The target is a thioesterase from an Acidobacteriota bacterium.

Target sequence: MGVVYHTNFLVYFEIGRTDYFRQFGWTYRQMESDDVFMPVIECHCHYYVPARYDDELDVVTRLEMTSRLKLKFSYEVFRKGDEKLIAEGYTIHVSINSTGKPCKIPAVYLEALKQGTSE

Starting nanobody, numbered sequentially along the chain: EVQLLESGGGEVQPGGSLRLSCAASGFTFSNSIMSWYRQAPGKQREWVSTILKNGYTNYAESVKGRFTISRDNAKNTLYLQMSSLRAEDTAVYYCAKGGLTPSGVLKAGRDPLYWGQGTLVTVKP

Folding the sequences together gives this model.
């Protein structure tokens, strides 16, 4: 049992983001069939305490920002047993089409995401 | 306490139709993302359809054009109208409530959905 490498938290962020999209019934495969690709263009992770591979972790995911072209997600990673904040961070994504050029997020996705994040 | 109660399942011939209902209580139904899932014997539960609180719908490719999800917010009821049914649609169908908070936060690491008890749909071979 070893200490989790820092890049493993980016995988935990991806899991949280994937689960977030699934709340809307979306998968990456379906979004790609709609010609919507959302690569990460910025990421940040701040590590508070080491975590071990056998730790059970919770990922708390929030959609912080939407625009016509970009999404920002934030993440907090907690250890279940003591609810210790292990790491936090964010990712920023840009919408591109299948040719790799920036394109507007389709209105159906953007409107749904805005309603899911409004009070 | 979130409660979801499915009904409307039964036996049907291939090509037939059924309408499933899910009575919801214990939460503000109109503010919730709602979904249908199904589980065939010996298989994992699979996503069927989702309806957002603004009325937008999405479907699994296997049911597109044959199934219609809808909601009646006045009756706190979710529906699945199934048509052109096939043997592979045989499954227990589950109503599910999404796990996002009103502020748009999702805590993963637990099952993020709330489930009903299911209703059996059998399409005769």
């Amino acid at each position: 049992m070893g200490v989790v490498y820092h890049t493993n938290f980016l995988v935990y962020f991806e899991i949280g983001r994937t689960d977030y999209f699934r709340q809307f019934g979306w998968t990456y495969r379906q979004m790609e069939s709609d010609d919507v690709f959302m690569p990460v263009i910025e990421c940040h992770c701040h590590y508070y305490v080491p975590a071990r591979y056998d730790d059970e972790l919770d990922v708390v995911t929030r959609l912080e920002m939407t625009s016509r072209l970009k999404l920002k997600f934030s993440y907090e990673v907690f250890r279940k047993g003591d609810e210790k904040l292990i790491a936090e961070g964010y990712t920023i994504h840009v919408s591109i089409n299948s040719t790799g050029k920036p394109c507007k997020i389709p209105a159906v996705y953007l409107e749904a995401l805005k309603q899911g994040t409004s009070e | 306490e979130v409660q979801l109660l499915e009904s409307g399942g039964g036996e049907v011939q291939p090509g037939g139709s059924l309408r499933l209902s899910c009575a919801a209580s214990g939460f503000t139904f109109s503010n919730s993302i709602m979904s249908w899932y199904r589980q065939a014997p010996g298989k994992q539960r699979e996503w069927v359809s989702t309806i957002l609180k603004n009325g937008y719908t999405n479907y699994a490719e296997s049911v597109k054009g044959r199934f219609t999800i809808s909601r009646d917010n006045a009756k706190n009821t979710l529906y699945l109208q199934m048509s052109s049914l096939r043997a592979e649609d045989t499954a227990v169908y589950y109503c599910a409530k999404g796990g996002l908070t009103p502020s748009g936060v999702l805590k993963a690491g637990r099952d993020p959905l709330y489930w009903g008890q299911g209703t059996l749909v059998t399409v005769k071979p």

All structures and binding outcomes here are computational predictions, not laboratory measurements.

## Mutant 1

Problem: Binder Gly109 has no steady target contact. If the starting nanobody acquires glycine 109 to arginine, which way does binding move?

Solution: Sharply downward, the prediction says. No reliable bound arrangement emerges, so the parent sequence stays. The CDR3 loop may need glycine's small size or flexibility here.

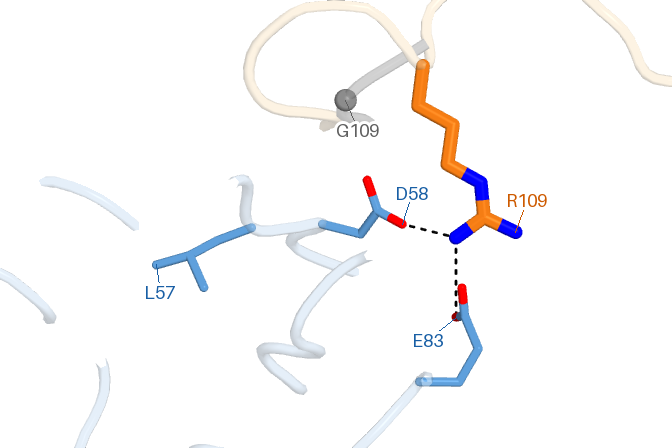
Glycine 109 to arginine, with the old residue gray, the new one orange, and target Leu57, Asp58 and Glu83 blue. Each close-up shows one of several predicted models, with close polar atoms joined by dashes; the text counts only contacts that most of the models share.

## Mutant 2

Problem: Binder Ser32, in CDR1, makes no steady contact, while Ala108, in CDR3, rests on target Asp19 and shares a backbone hydrogen bond with target Val59. Do serine 32 to tyrosine and alanine 108 to threonine improve recognition?

Solution: Yes, predicted recognition improves greatly, and this becomes the parent sequence. Thr108 keeps both contacts and adds a hydrogen bond to Asp19, while Tyr32 finds no steady partner. Elsewhere, some contacts are lost, and binder Asn58 bonds to the target's Phe24 backbone. Threonine's hydroxyl plausibly helps, but the two mutations' effects cannot be separated.

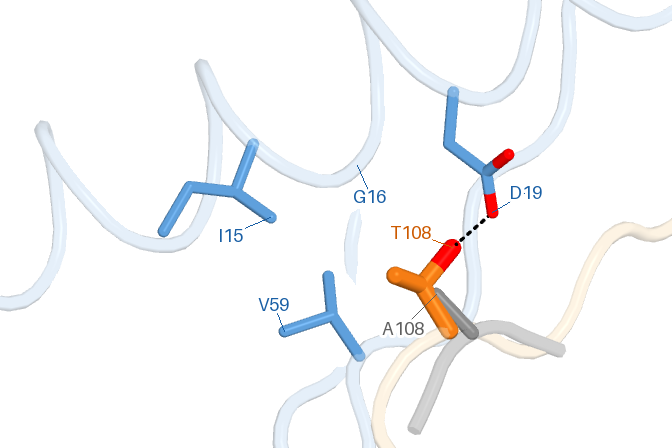
Alanine 108 to threonine, beside target Asp19 and Val59.

## Mutant 3

Problem: Binder Lys107, in CDR3, lies against target Asp58 in a salt bridge. Does the lysine 107 to arginine mutant hold on as well?

Solution: Yes, about as well in the model, and the parent sequence stays. Arginine keeps Asp58, touches target Val60 and also bridges to target Glu83. These extra contacts bring no evident gain.

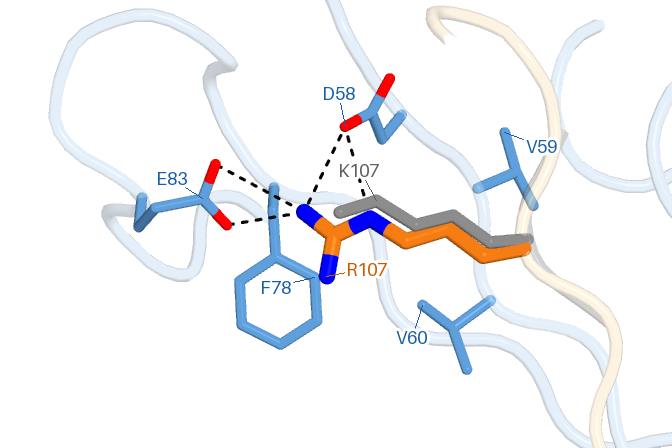
Lysine 107 to arginine, near target Asp58, Val60 and Glu83.

## Mutant 4

Problem: Binder Lys53, in CDR2, touches target Gly116 and hydrogen-bonds to the target backbone at Gln115 and Ser118. How does lysine 53 to histidine rate for binding?

Solution: Harmful, by prediction, so it is dropped. Histidine still touches Gly116 but loses the hydrogen bonds, perhaps because its short, rigid side chain lacks lysine's reach.

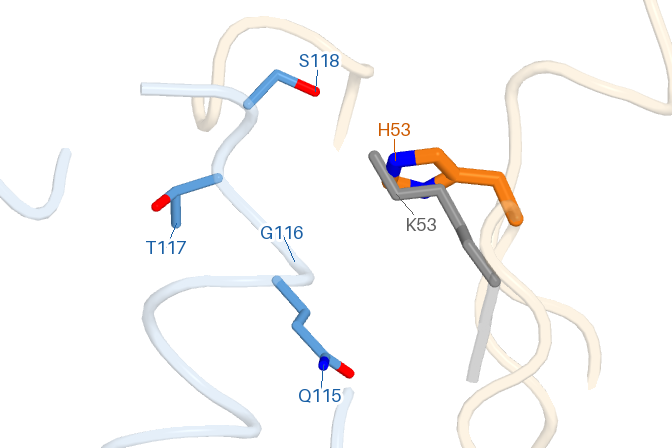
Lysine 53 to histidine, beside target Gln115, Gly116 and Ser118.

## Mutant 5

Problem: Binder Asn54, in CDR2, leans on target Gln115, and binder Leu113, in CDR3, has no steady contact. Would a mutant with asparagine 54 to aspartate and leucine 113 to phenylalanine outcompete the parent sequence?

Solution: Yes, it is expected to, and both mutations carry forward. Asp54 adds a hydrogen bond to Gln115, and Phe113 settles against target Arg22 and Gln23. Binder Pro112 now meets target Asp19, and the binder's Leu100 backbone bonds to Gln23. Aspartate's carboxylate, phenylalanine's broad ring or both could be responsible.

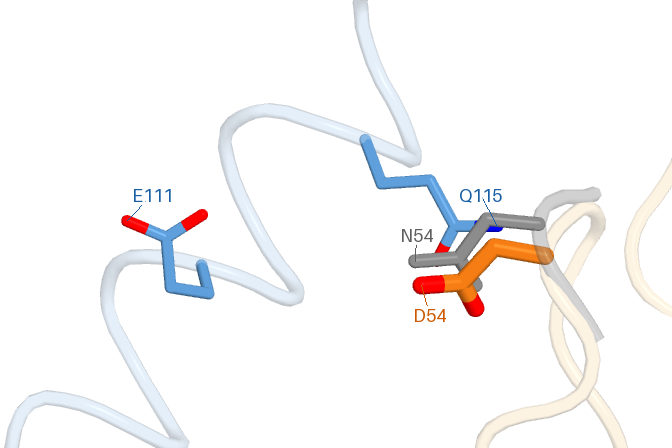
Asparagine 54 to aspartate, near target Glu111 and Gln115.

## Mutant 6

Problem: Binder Phe113 lies against target Arg22 and Gln23. Which direction does binding take with phenylalanine 113 to tyrosine?

Solution: Downward, in the model, so phenylalanine stays. Tyr113 makes no steady contact, and binder Pro112 leaves target Asp19. The added hydroxyl may keep the ring from seating.

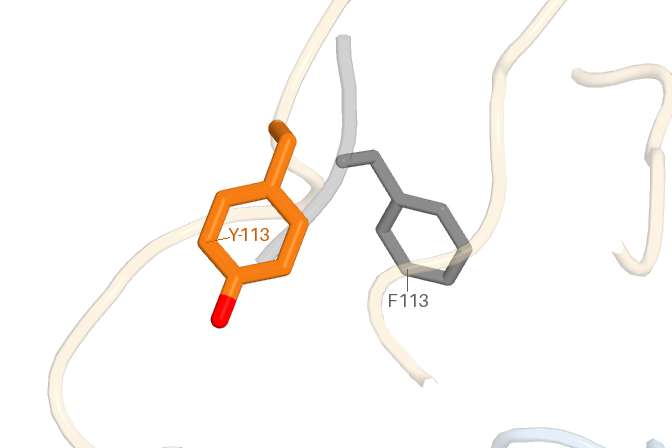
Phenylalanine 113 to tyrosine, with the old binder overlaid on the new pose and no target residue near enough to draw.

## Mutant 7

Problem: Binder Tyr56, in CDR2, rests on target Val108, and binder Thr101, in CDR3, grazes target Gly116. Do tyrosine 56 to tryptophan and threonine 101 to glutamine confer better recognition?

Solution: No, predicted recognition is about the same, and neither is kept. Trp56 still covers Val108, while Gln101 has no steady contact. Either aromatic ring seems able to serve this hydrophobic spot.

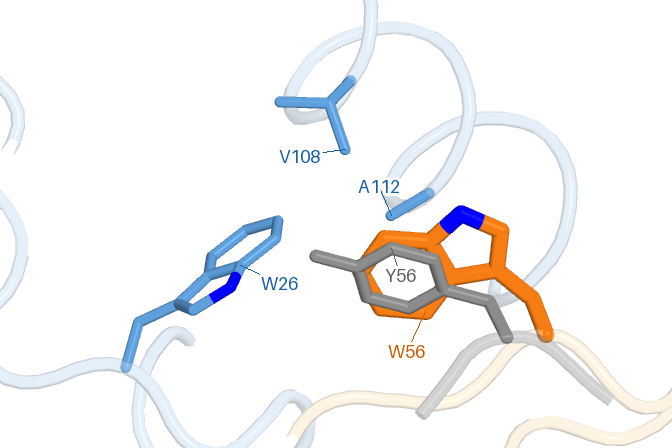
Tyrosine 56 to tryptophan, near target Trp26, Val108 and Ala112.

## Mutant 8

Problem: In CDR3, Gly109 brushes target Leu57, Asp58 and Lys80, and Pro112 sits on target Asp19. With glycine 109 to arginine and proline 112 to phenylalanine, does the binder hold on as well?

Solution: No, its modelled hold is far weaker, and the pair is discarded. Arg109 finds no steady partner, and Phe112 only skims target Gln23. Binder Lys107 loses its Asp58 salt bridge, and binder Thr108 its packing against Asp19. Arginine may displace the loop, given its earlier effect alone, though replacing proline could contribute.

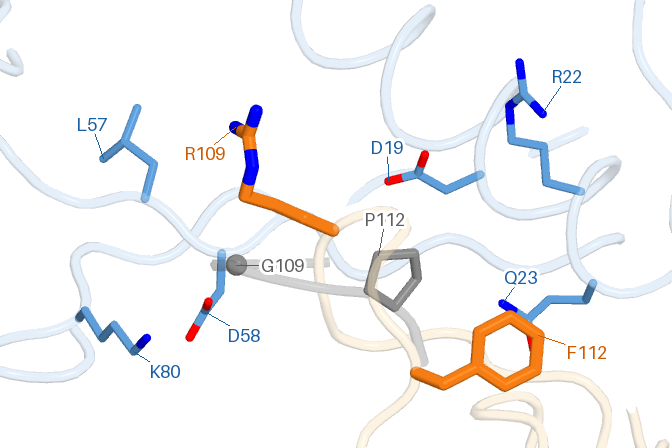
Glycine 109 to arginine and proline 112 to phenylalanine, with target Asp19, Gln23 and Asp58.

## Mutant 9

Problem: Binder Thr108 touches and hydrogen-bonds to target Asp19, and pairs backbones with target Val59. How does threonine 108 to tyrosine rate?

Solution: Very harmful to predicted binding, so threonine stays. Tyrosine preserves the packing and backbone bond but loses the Asp19 hydrogen bond, and binder Ile33 leaves target Gln23. Since alanine also lacks that bond, tyrosine's bulk may be an additional burden here.

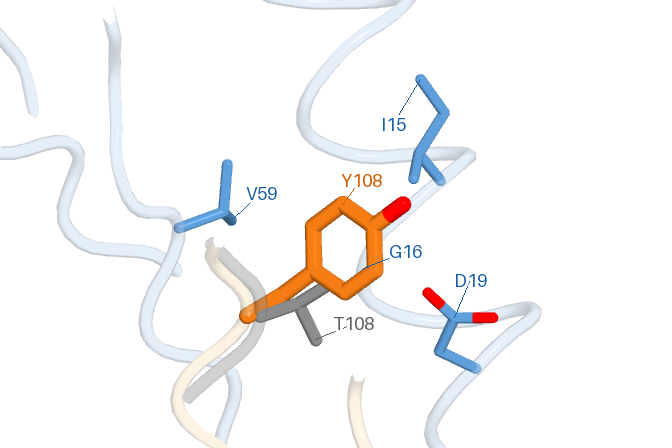
Threonine 108 to tyrosine, among target Ile15, Gly16, Asp19 and Val59.

## Mutant 10

Problem: Binder Arg110, in CDR3, just reaches target Lys80. Would the arginine 110 to lysine mutant outcompete the parent sequence?

Solution: Plausibly not; the predictions are evenly matched, and arginine stays. Lysine makes the same glancing contact with the same charge, which may be why little changes.

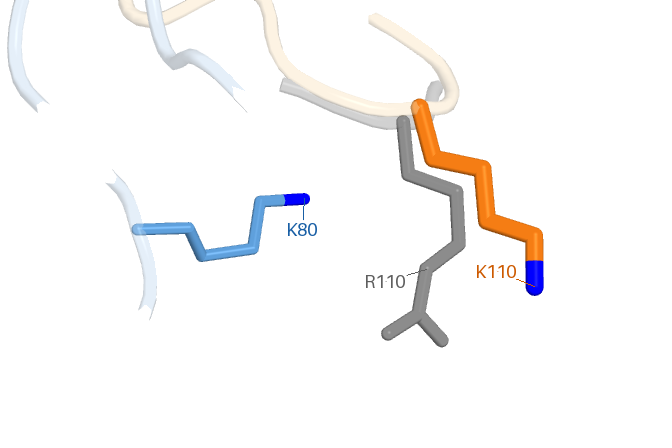
Arginine 110 to lysine, beside target Lys80.

## Mutant 11

Problem: Binder Lys107 now touches target Val60 and Asp58, forming a salt bridge with the latter. If the current parent sequence acquires lysine 107 to arginine, where does binding move?

Solution: Upward, by prediction, and this becomes the parent sequence. Arginine keeps those contacts, and its broad charged group adds a bridge to target Glu83. That may help, but the same bridge gives no gain in mutant 3, which lacks binder Asp54 and Phe113. The contacts do not explain the difference.

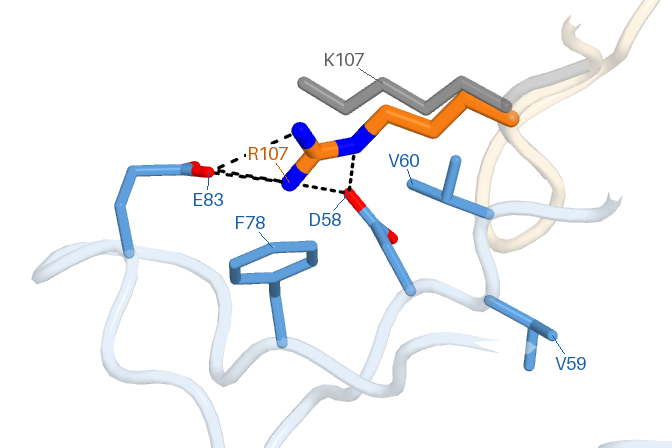
Lysine 107 to arginine, with target Asp58, Val60 and Glu83.

## Mutant 12

Problem: Binder Thr108 bonds to target Asp19 and Val59, while binder Gly109 skims target Leu57 and Asp58. Do threonine 108 to alanine and glycine 109 to arginine improve recognition?

Solution: No, computed recognition worsens greatly, and neither is kept. The model cannot place the binder with confidence. Losing threonine's hydroxyl may matter, but every mutant containing Arg109 fares far worse.

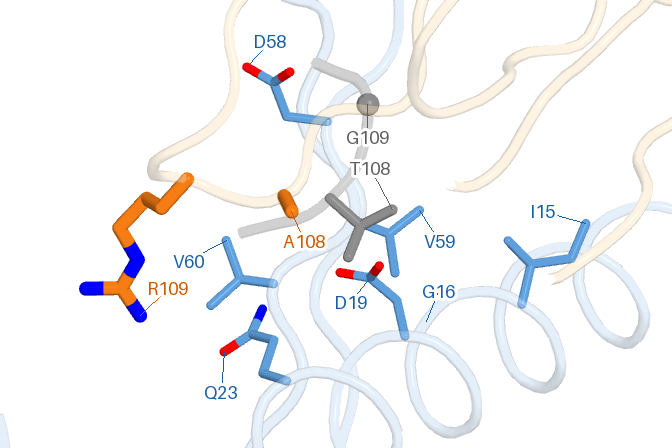
Threonine 108 to alanine and glycine 109 to arginine, near target Asp19, Asp58 and Val59.

## Mutant 13

Problem: In CDR3, Leu100 nestles against target Tyr20 and Phe24, and Leu106 against target Asp19, Tyr20 and Gln23. Their backbones bond to target Gln23 and Thr61, respectively. Does the binder hold on as well with leucine 100 to methionine and leucine 106 to tryptophan?

Solution: No, it is predicted to hold far less well, so both leucines stay. No dependable complex emerges. Tryptophan may crowd the target helix, although methionine's share is unknown.

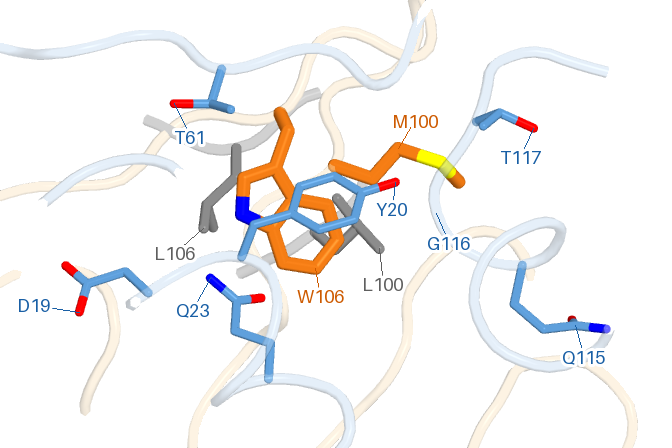
Leucine 100 to methionine and leucine 106 to tryptophan, with target Tyr20, Gln23 and Thr61.

## Mutant 14

Problem: Binder Leu100 contacts target Tyr20, Gln23 and Phe24, while binder Arg110 now bridges to target Asp58 near the like-charged target Lys80. How do leucine 100 to serine and arginine 110 to asparagine rate?

Solution: Very harmful in the model, and both are dropped. The binder's placement becomes uncertain. Serine gives up hydrophobic surface and asparagine gives up charge, and either loss could matter.

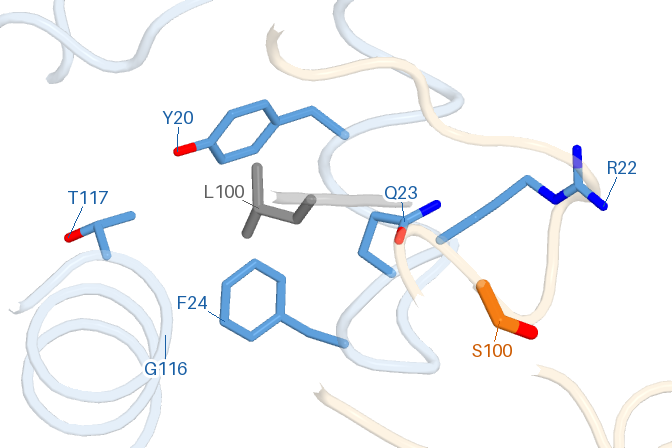
Leucine 100 to serine, overlaid on the earlier pose beside target Tyr20 and Phe24.

## Mutant 15

Problem: In CDR3, Pro102 brushes target Thr117, Ser118 and Glu119, and Arg107 bridges to target Asp58 and Glu83. Would a mutant with proline 102 to asparagine and arginine 107 to glutamate outcompete the parent sequence?

Solution: No, it is expected to lose heavily and is set aside. No convincing bound structure appears. Glutamate probably repels the acidic partners, though removing proline may also loosen the loop.

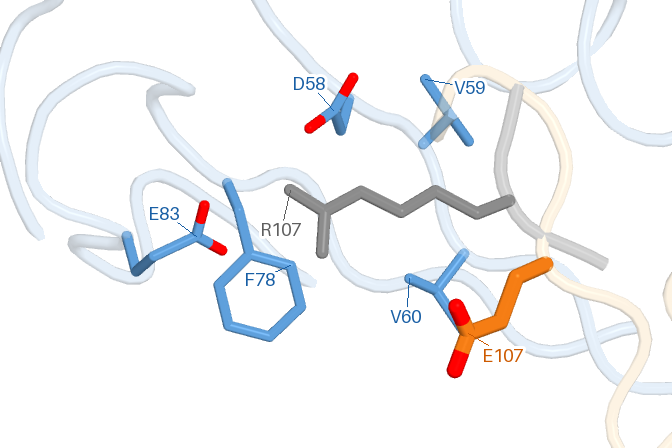
Arginine 107 to glutamate, near target Asp58 and Glu83.

## Mutant 16

Problem: Binder Gly104, in CDR3, hydrogen-bonds through its backbone to target Tyr20. Which way does glycine 104 to valine move binding?

Solution: Steeply downward, by prediction, so glycine stays. The model finds no trustworthy fit. Branched valine may lack room or resist the backbone shape this loop needs.

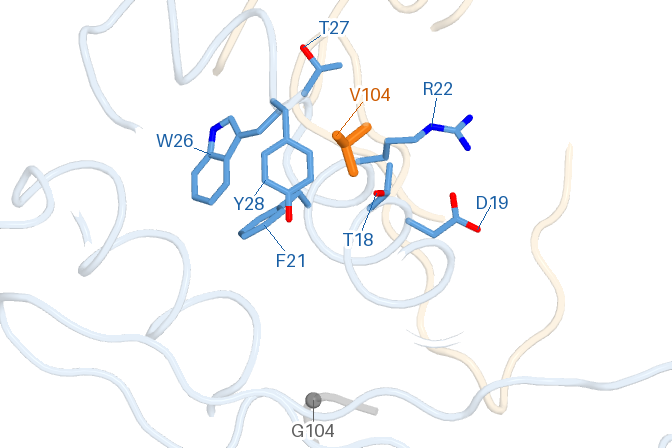
Glycine 104 to valine, overlaid on the earlier pose with target Asp19, Phe21 and Arg22.

## Mutant 17

Problem: In CDR3, Pro102 grazes the target's tail, and Val105 rests on target Arg62. Do proline 102 to serine and valine 105 to aspartate improve recognition?

Solution: No, predicted recognition worsens, and the parent sequence stays. Ser102 has no steady contact. Asp105 touches target Val60 and forms a salt bridge with Arg62, which also bonds to the binder's Ser103 backbone. Binder Thr108, however, loses its packing against target Asp19. The new contacts may come at the expense of loop fit, but the cause is unclear.

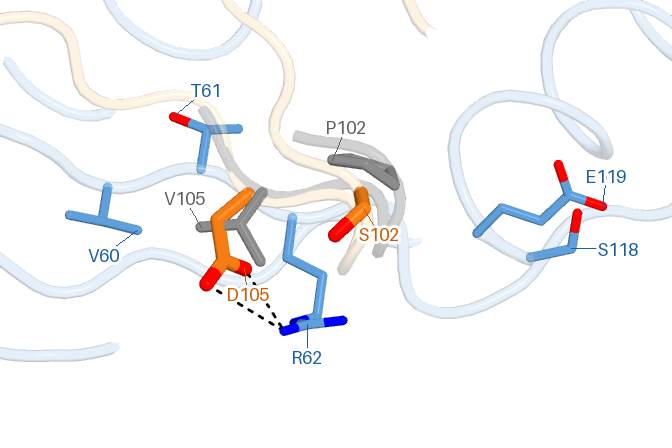
Proline 102 to serine and valine 105 to aspartate, with target Val60, Arg62 and Glu119.

## Mutant 18

Problem: Binder Leu106 fits against target Asp19, Tyr20 and Gln23 and pairs backbones with target Thr61. Does the leucine 106 to phenylalanine mutant hold on as well?

Solution: No, its computed hold is much weaker, and leucine stays. Phenylalanine keeps the same partners, but binder Thr108 loses its packing against Asp19. That hardly explains so large a drop; the rigid ring may strain the fit.

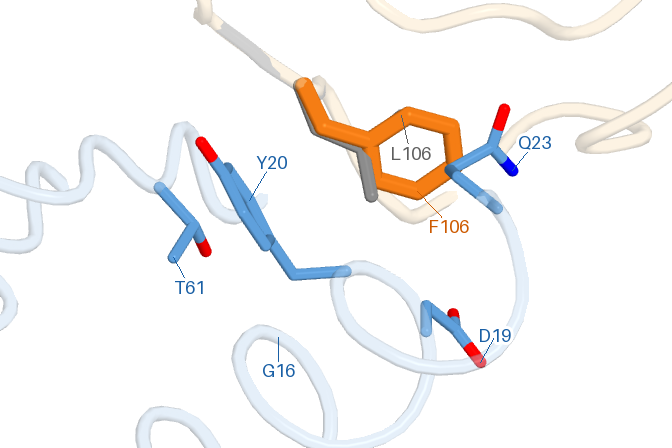
Leucine 106 to phenylalanine, among target Asp19, Tyr20, Gln23 and Thr61.

## What the predictions favor

The best design is mutant 11: EVQLLESGGGEVQPGGSLRLSCAASGFTFSNYIMSWYRQAPGKQREWVSTILKDGYTNYAESVKGRFTISRDNAKNTLYLQMSSLRAEDTAVYYCAKGGLTPSGVLRTGRDPFYWGQGTLVTVKP

It carries Tyr32, Asp54, Arg107, Thr108 and Phe113. Its interface is confidently modelled, and its predicted binding is far better than the starting nanobody's.

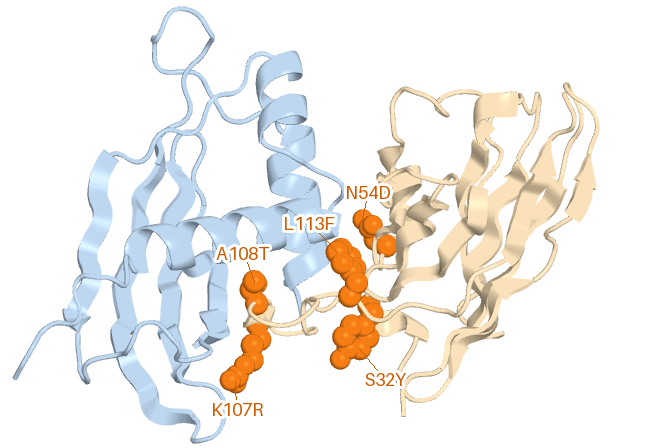
The final complex, with the target pale blue, the binder pale orange and the changed side chains as orange spheres.

The predictions favor a CDR3 whose backbone pairs with the target strand at Val59 and Thr61 while its side chains meet the helix from target Asp19 to Phe24. In the binder, that means leucines at 100 and 106, a small hydrogen-bonding threonine at 108, and phenylalanine rather than tyrosine at 113. Target Asp58 and Glu83 suit a positive residue at binder position 107, preferably arginine in the final setting. In CDR2, the favored residues are a long lysine at 53, an aromatic ring at 56 and possibly aspartate at 54.

The predictions argue against replacing binder Gly104 or Gly109 with larger residues, or putting aromatic rings at 106 or 108. Less certainly, because the mutations come in pairs, they also disfavor replacing Leu100 or placing acidic residues at binder positions 105 and 107.